Client: The target is the phage gp6-like head-tail connector protein from Actinomycetes: MVTGQDVADFLGQGDDEQLVALAGQSVTIITAMARSYTRGNGFDDFGANDEIAAVITAATARLVANPEQLRVTIGGVQTDGFQGWTLAELFVLNRYRARIR

The starting minibinder is: DKRKKREKFLQFLEKLMRIQLDFLASGSGPTPEEEENFKEELLEALSETDNVEILEEMLPVIDERLKGDSSPEFRIMREVFEQALEQKRRQ

Predicted starting complex, target first:
Amino acid sequence: MVTGQDVADFLGQGDDEQLVALAGQSVTIITAMARSYTRGNGFDDFGANDEIAAVITAATARLVANPEQLRVTIGGVQTDGFQGWTLAELFVLNRYRARIR
Amino acid sequence: DKRKKREKFLQFLEKLMRIQLDFLASGSGPTPEEEENFKEELLEALSETDNVEILEEMLPVIDERLKGDSSPEFRIMREVFEQALEQKRRQ
């Protein structure tokens, strides 16, 4: 399971307790979005596999690094504050979505 | 070996994610200098991978995203991916 500590470590700021806590709240939202996108594929009782975990870590890091984006994500629906997945994130997640096109 | 191949794939993905994070973290949109640095880092990362198939598989993802949104990130990525693939085909 990806944690706020994992995200803070990715940013090189693992000593920042406030960032760890913020990332911990944000990572829950991003994990739910990834799980929804893949329709549960790539997830088990212990969380996402290593590829999807890398996506969740990077996307959460990107979200917490941008304070304006973070404010919208916490206070509303996840579409407006979260500008969508990056190329690497989409490439991974699409592999778990099976048959759309 | 398949474990080695997967480890290299994850390392490549992480490198791309860090490059994209750095580019997107500016807060007010990229300057020309930031765009050029993004291009340079991307081209370096794509040149290091031997897996041309991965790059070719990523192109449709870029094109699909560009249909709905021509963000500087995806526009630049399309350009650099094309350049990297041309270089690899040249021997």

Consultant: Every structure and binding effect here is predicted by computation, not measured.

Client: Is this binder improved by swapping L to Y at position 24 and M to L at 58?

Consultant: It appears not; predicted binding worsens. L24 rests against the target's R62, and M58 against its L87 and F91. The variant has no reliably modelled placement, so neither swap can be singled out. The starting design remains our reference, the best so far.

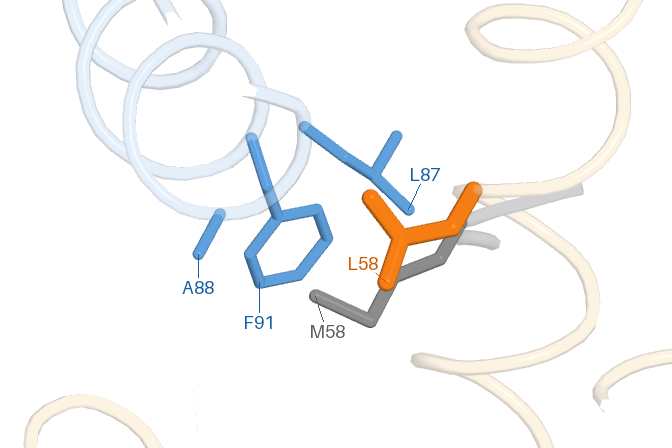
M to L at position 58 near target L87, A88 and F91, with the old side chain gray, the new orange and target residues blue. In every panel, a dashed line is a polar contact in that particular model; some don't hold up in repeat predictions, and the text doesn't count them.

Client: Do R to Y at position 6 and E to A at 73 strengthen or weaken the complex?

Consultant: They weaken it greatly in the prediction, leaving its geometry uncertain. Tyrosine cannot replace R6's salt bridges to target D50 and E51, a plausible cost, though E73, which grazes target T86, changes too.

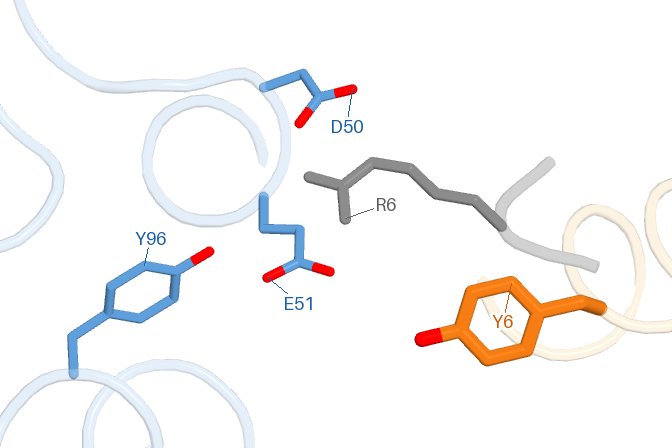
R to Y at position 6 near target D50 and E51.

Client: Would a variant with Q to E at position 20 and R to Q at 65 improve our hit?

Consultant: Yes, a large predicted improvement, and it becomes the reference. E20 keeps glutamine's hydrogen bond to target T86 and adds one to the backbone of target L87. A carboxylate suits the exposed backbone NH groups where a helix begins, which may explain the gain. However, position 65 also trades backbone hydrogen bonds with target Q83 and W85 for packing against its L90.

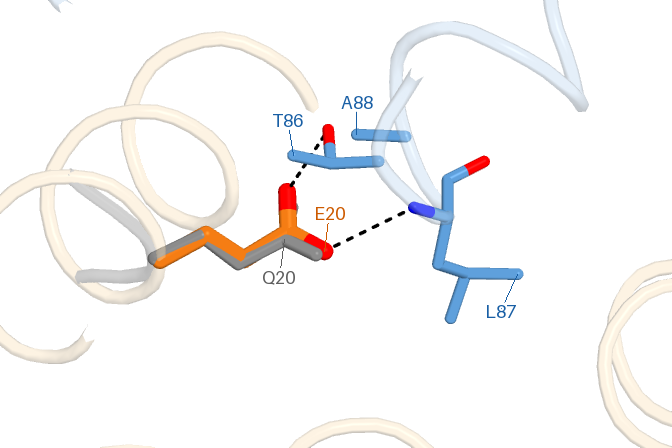
Q to E at position 20 beside target T86, L87 and A88.

Client: Is the binder improved by I to V at position 54 and E to G at 57?

Consultant: It appears not; predicted binding hardly changes, so the reference stays. V54 still meets target F91, while G57 nearly loses it, suggesting that E57's contact contributes little.

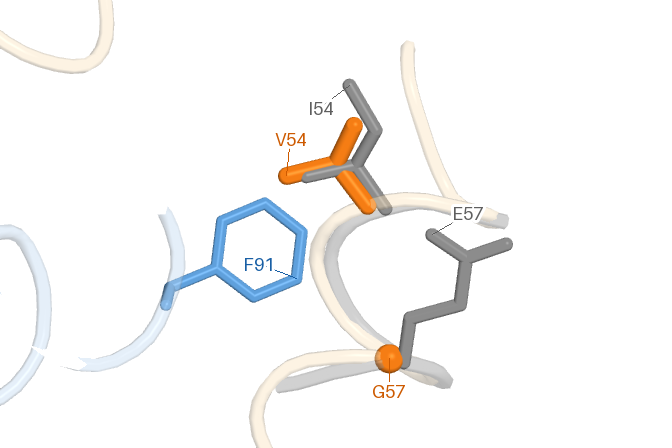
I to V at position 54 and E to G at 57 around target F91.

Client: Do E to N at position 20 and L to W at 21 strengthen or weaken binding?

Consultant: They weaken predicted binding sharply, and no dependable arrangement emerges. Shorter, neutral asparagine may miss E20's hydrogen bonds, while tryptophan may crowd L21's site among target F10, A61 and R62.

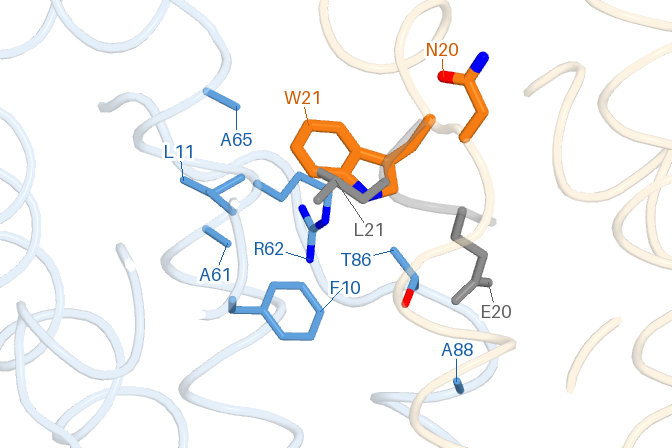
E to N at position 20 and L to W at 21 near target F10, R62 and T86.

Client: Would adopting L to Y at position 10 and L to M at 13 improve our hit?

Consultant: No, a predicted setback. Position 10 shifts from target E51 to A54, and position 13 from target V92 to A88 and F91. The binder's R6 also loses its salt bridge to target E51, so the new packing may disturb the old fit.

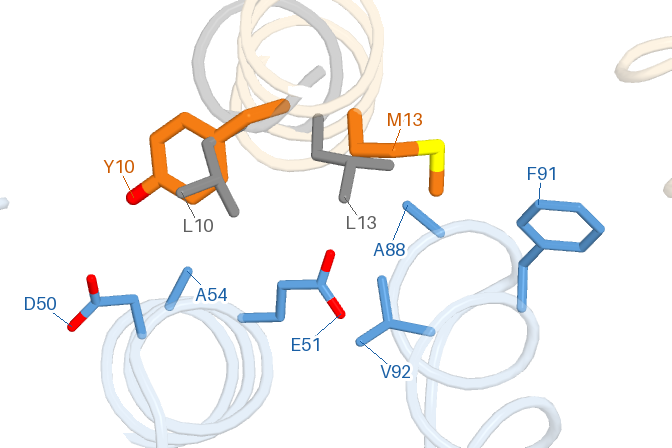
L to Y at position 10 and L to M at 13 near target E51, A54, F91 and V92.

Client: Is the binder improved by L to S at position 10, R to K at 18 and I to Q at 62?

Consultant: It appears not; modelled binding is much worse. S10 scarcely reaches target E51, K18 loses arginine's hydrogen bond to the backbone of target F10, and Q62 puts a polar group against the target's hydrophobic L87. Binder V61 also loses its packing. Any of these could contribute.

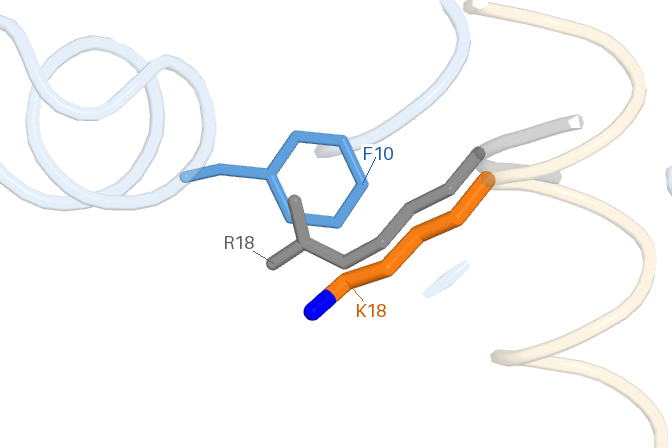
R to K at position 18 beside target F10.

Client: Do L to M at position 16, V to I at 61 and E to L at 73 strengthen or weaken the complex?

Consultant: Neither, by prediction, so the reference stands. I61 adds target F91 to its contacts and L73 settles against target T86, but M16 only brushes target A88 and binder E57 loses F91. Gains and losses may cancel.

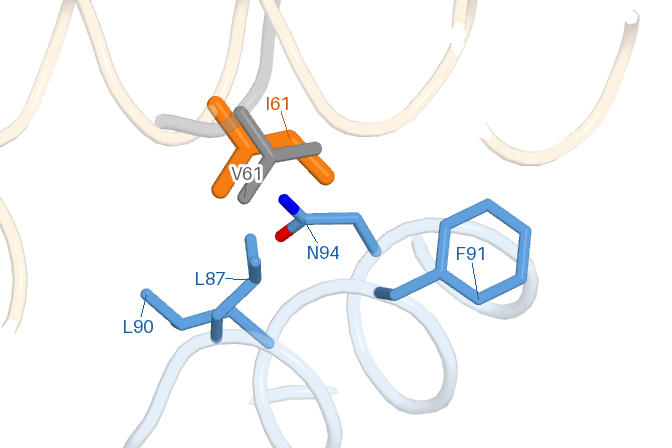
V to I at position 61 near target L87, L90 and F91.

Client: Would a variant with L to F at position 21, S to N at 28 and E to L at 57 improve our hit?

Consultant: Yes, a predicted improvement, and all three carry forward. F21 keeps leucine's contacts with target F10, A61 and R62 and also reaches L11 and A65. Fuller coverage of this largely hydrophobic patch is the likeliest explanation, though unproven: position 28 makes no lasting contact, and 57 meets target F91 either way.

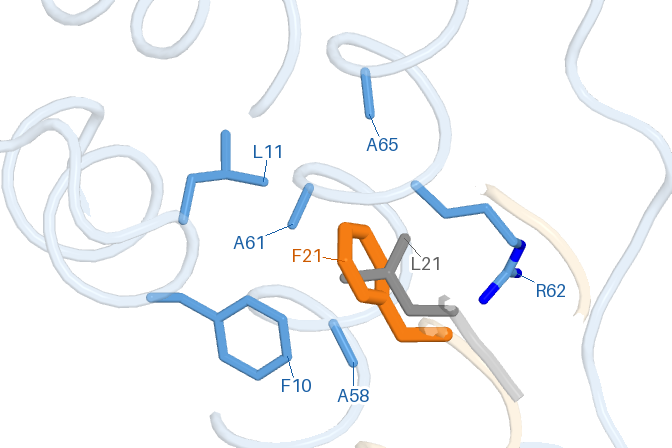
L to F at position 21 among target F10, L11, A61, R62 and A65.

Client: Is the binder improved by F to T at position 21, Q to F at 65 and E to M at 73?

Consultant: It appears not; predicted binding falls steeply, with no trustworthy placement. Threonine is probably too small and polar for F21's patch, but Q65's contact with target L90 and E73's with target T86 may suffer too.

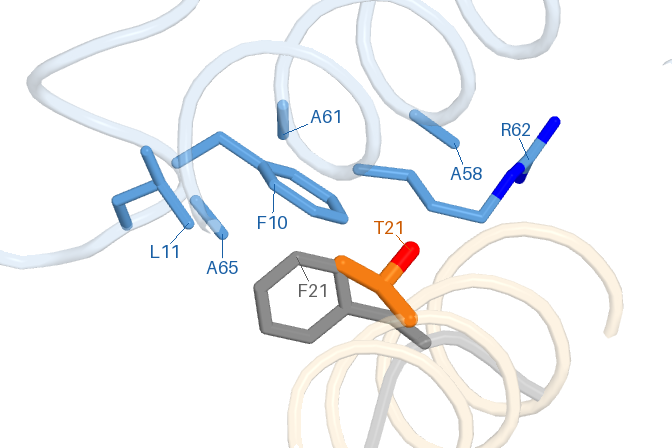
F to T at position 21 among target F10, L11, A61, R62 and A65.

Client: Do L to G at position 57 and I to A at 62 strengthen or weaken the complex?

Consultant: They strengthen it in the model, giving a new reference. G57 largely gives up target F91, while A62 still meets target L87. Elsewhere, binder L13 gains target F91, M58 gains target A88, and E73 hydrogen-bonds to the backbone of target L87. Smaller side chains may let the helices settle closer.

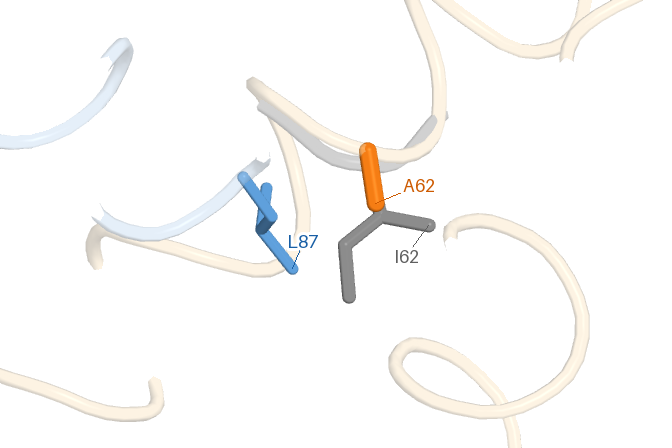
I to A at position 62 beside target L87.

Client: Would adopting L to F at position 16 and V to T at 61 improve our hit?

Consultant: No, a large predicted setback. F16 meets target A88 as leucine does, but T61 keeps only target L87, losing L90, and binder F74 loses target T86. Bulk at 16, polarity at 61, or both could be responsible.

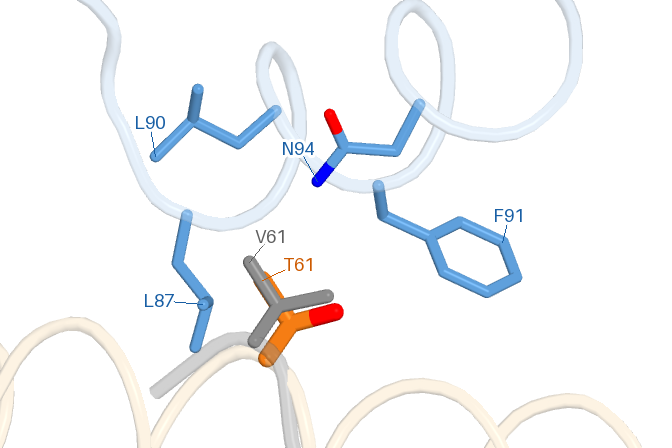
V to T at position 61 near target L87, L90 and F91.

Client: Is the binder improved by L to N at position 10, L to F at 16 and F to M at 21?

Consultant: It appears not; computed binding is far worse, and the new contacts are uncertain. The swaps alter packing against target D50 and E51, against its A88, and against its F10 patch all at once, so their effects are inseparable.

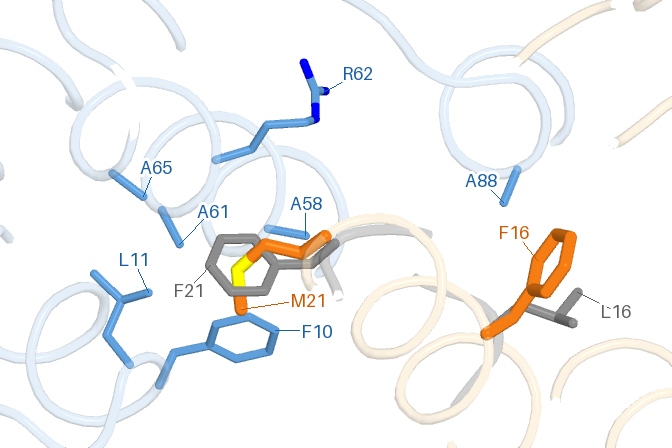
F to M at position 21 and L to F at 16 near target F10, R62 and A88.

Client: Do F to E at position 21, L to H at 24 and F to W at 74 strengthen or weaken binding?

Consultant: They weaken predicted binding severely, with no convincing docked arrangement. Burying a charge in F21's patch is probably costly. Histidine may also upset L24's packing against target R62, and tryptophan may not fit where F74 meets target T86, L87 and L90.

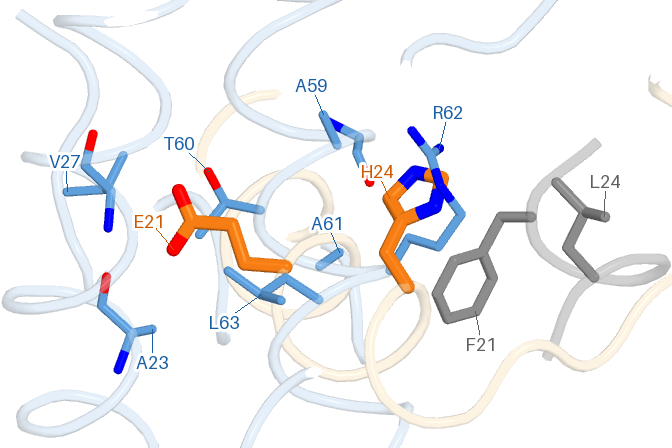
F to E at position 21 and L to H at 24 near target A58, A61 and R62.

Client: Would a variant with D to S at position 1, F to M at 9 and L to I at 55 improve our hit?

Consultant: Yes, a predicted improvement, making it the reference. Positions 1 and 55 have no persistent target contact. F9 lies against target E51, F91 and R95, whereas M9 only skims E51 and R95. Binder R6 and F81 lose interactions too, so the contacts don't explain the gain.

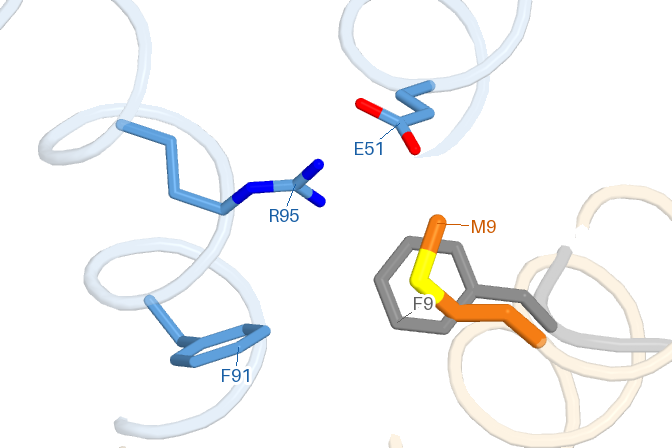
F to M at position 9 near target E51, F91 and R95.

Client: Is the binder improved by L to F at position 16 and D to N at 22?

Consultant: It appears not; predicted binding worsens greatly. F16 still meets target A88, but binder E73 loses its packing against target T86 and its hydrogen bond to L87's backbone. Position 22 makes no stable contact. Every variant containing F16 fares much worse, which suggests crowding, although that swap never appears alone.

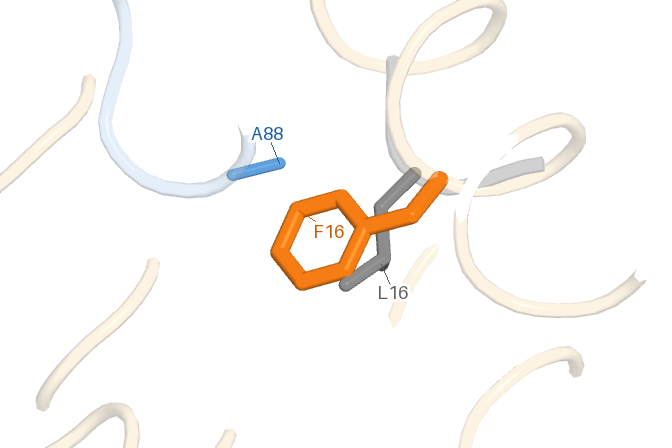
L to F at position 16 beside target A88.

Client: Which design is best overall?

Consultant: The current reference, predicted to bind far better than the start. It carries S1, M9, E20, F21, N28, I55, G57, A62 and Q65: SKRKKREKMLQFLEKLMRIEFDFLASGNGPTPEEEENFKEELLEALSETDNVEIIEGMLPVADEQLKGDSSPEFRIMREVFEQALEQKRRQ

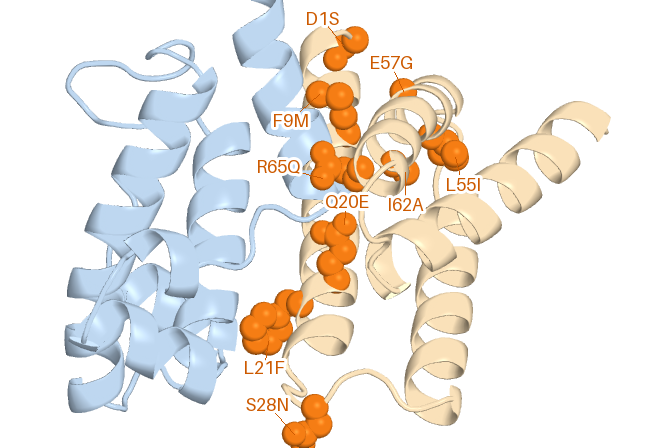
The whole final complex, with the target pale blue, the binder pale orange and side chains that differ from the start as orange spheres.

Client: What does this target want from a binder?

Consultant: The predictions favor hydrophobic coverage of two areas, supported by hydrogen bonds. At the patch formed by target F10, L11, A61, R62 and A65, they favor phenylalanine at binder position 21, flanked by L24 and by R18 bonding to the target backbone. Binder M17, never varied, spans from target A54 to A88.

Along target T86 to F91, they favor glutamates at binder positions 20 and 73 to accept backbone hydrogen bonds, with nonpolar packing from binder L13, L16, I54, M58, V61, F74 and M77. Small residues at 57 and 62 do well together, and leucine remains preferred at 10.

They disfavor tryptophan or a small or charged residue at 21, phenylalanine at 16, and polar residues at 10, 61 or 62. Because the swaps come in groups, each preference remains an inference.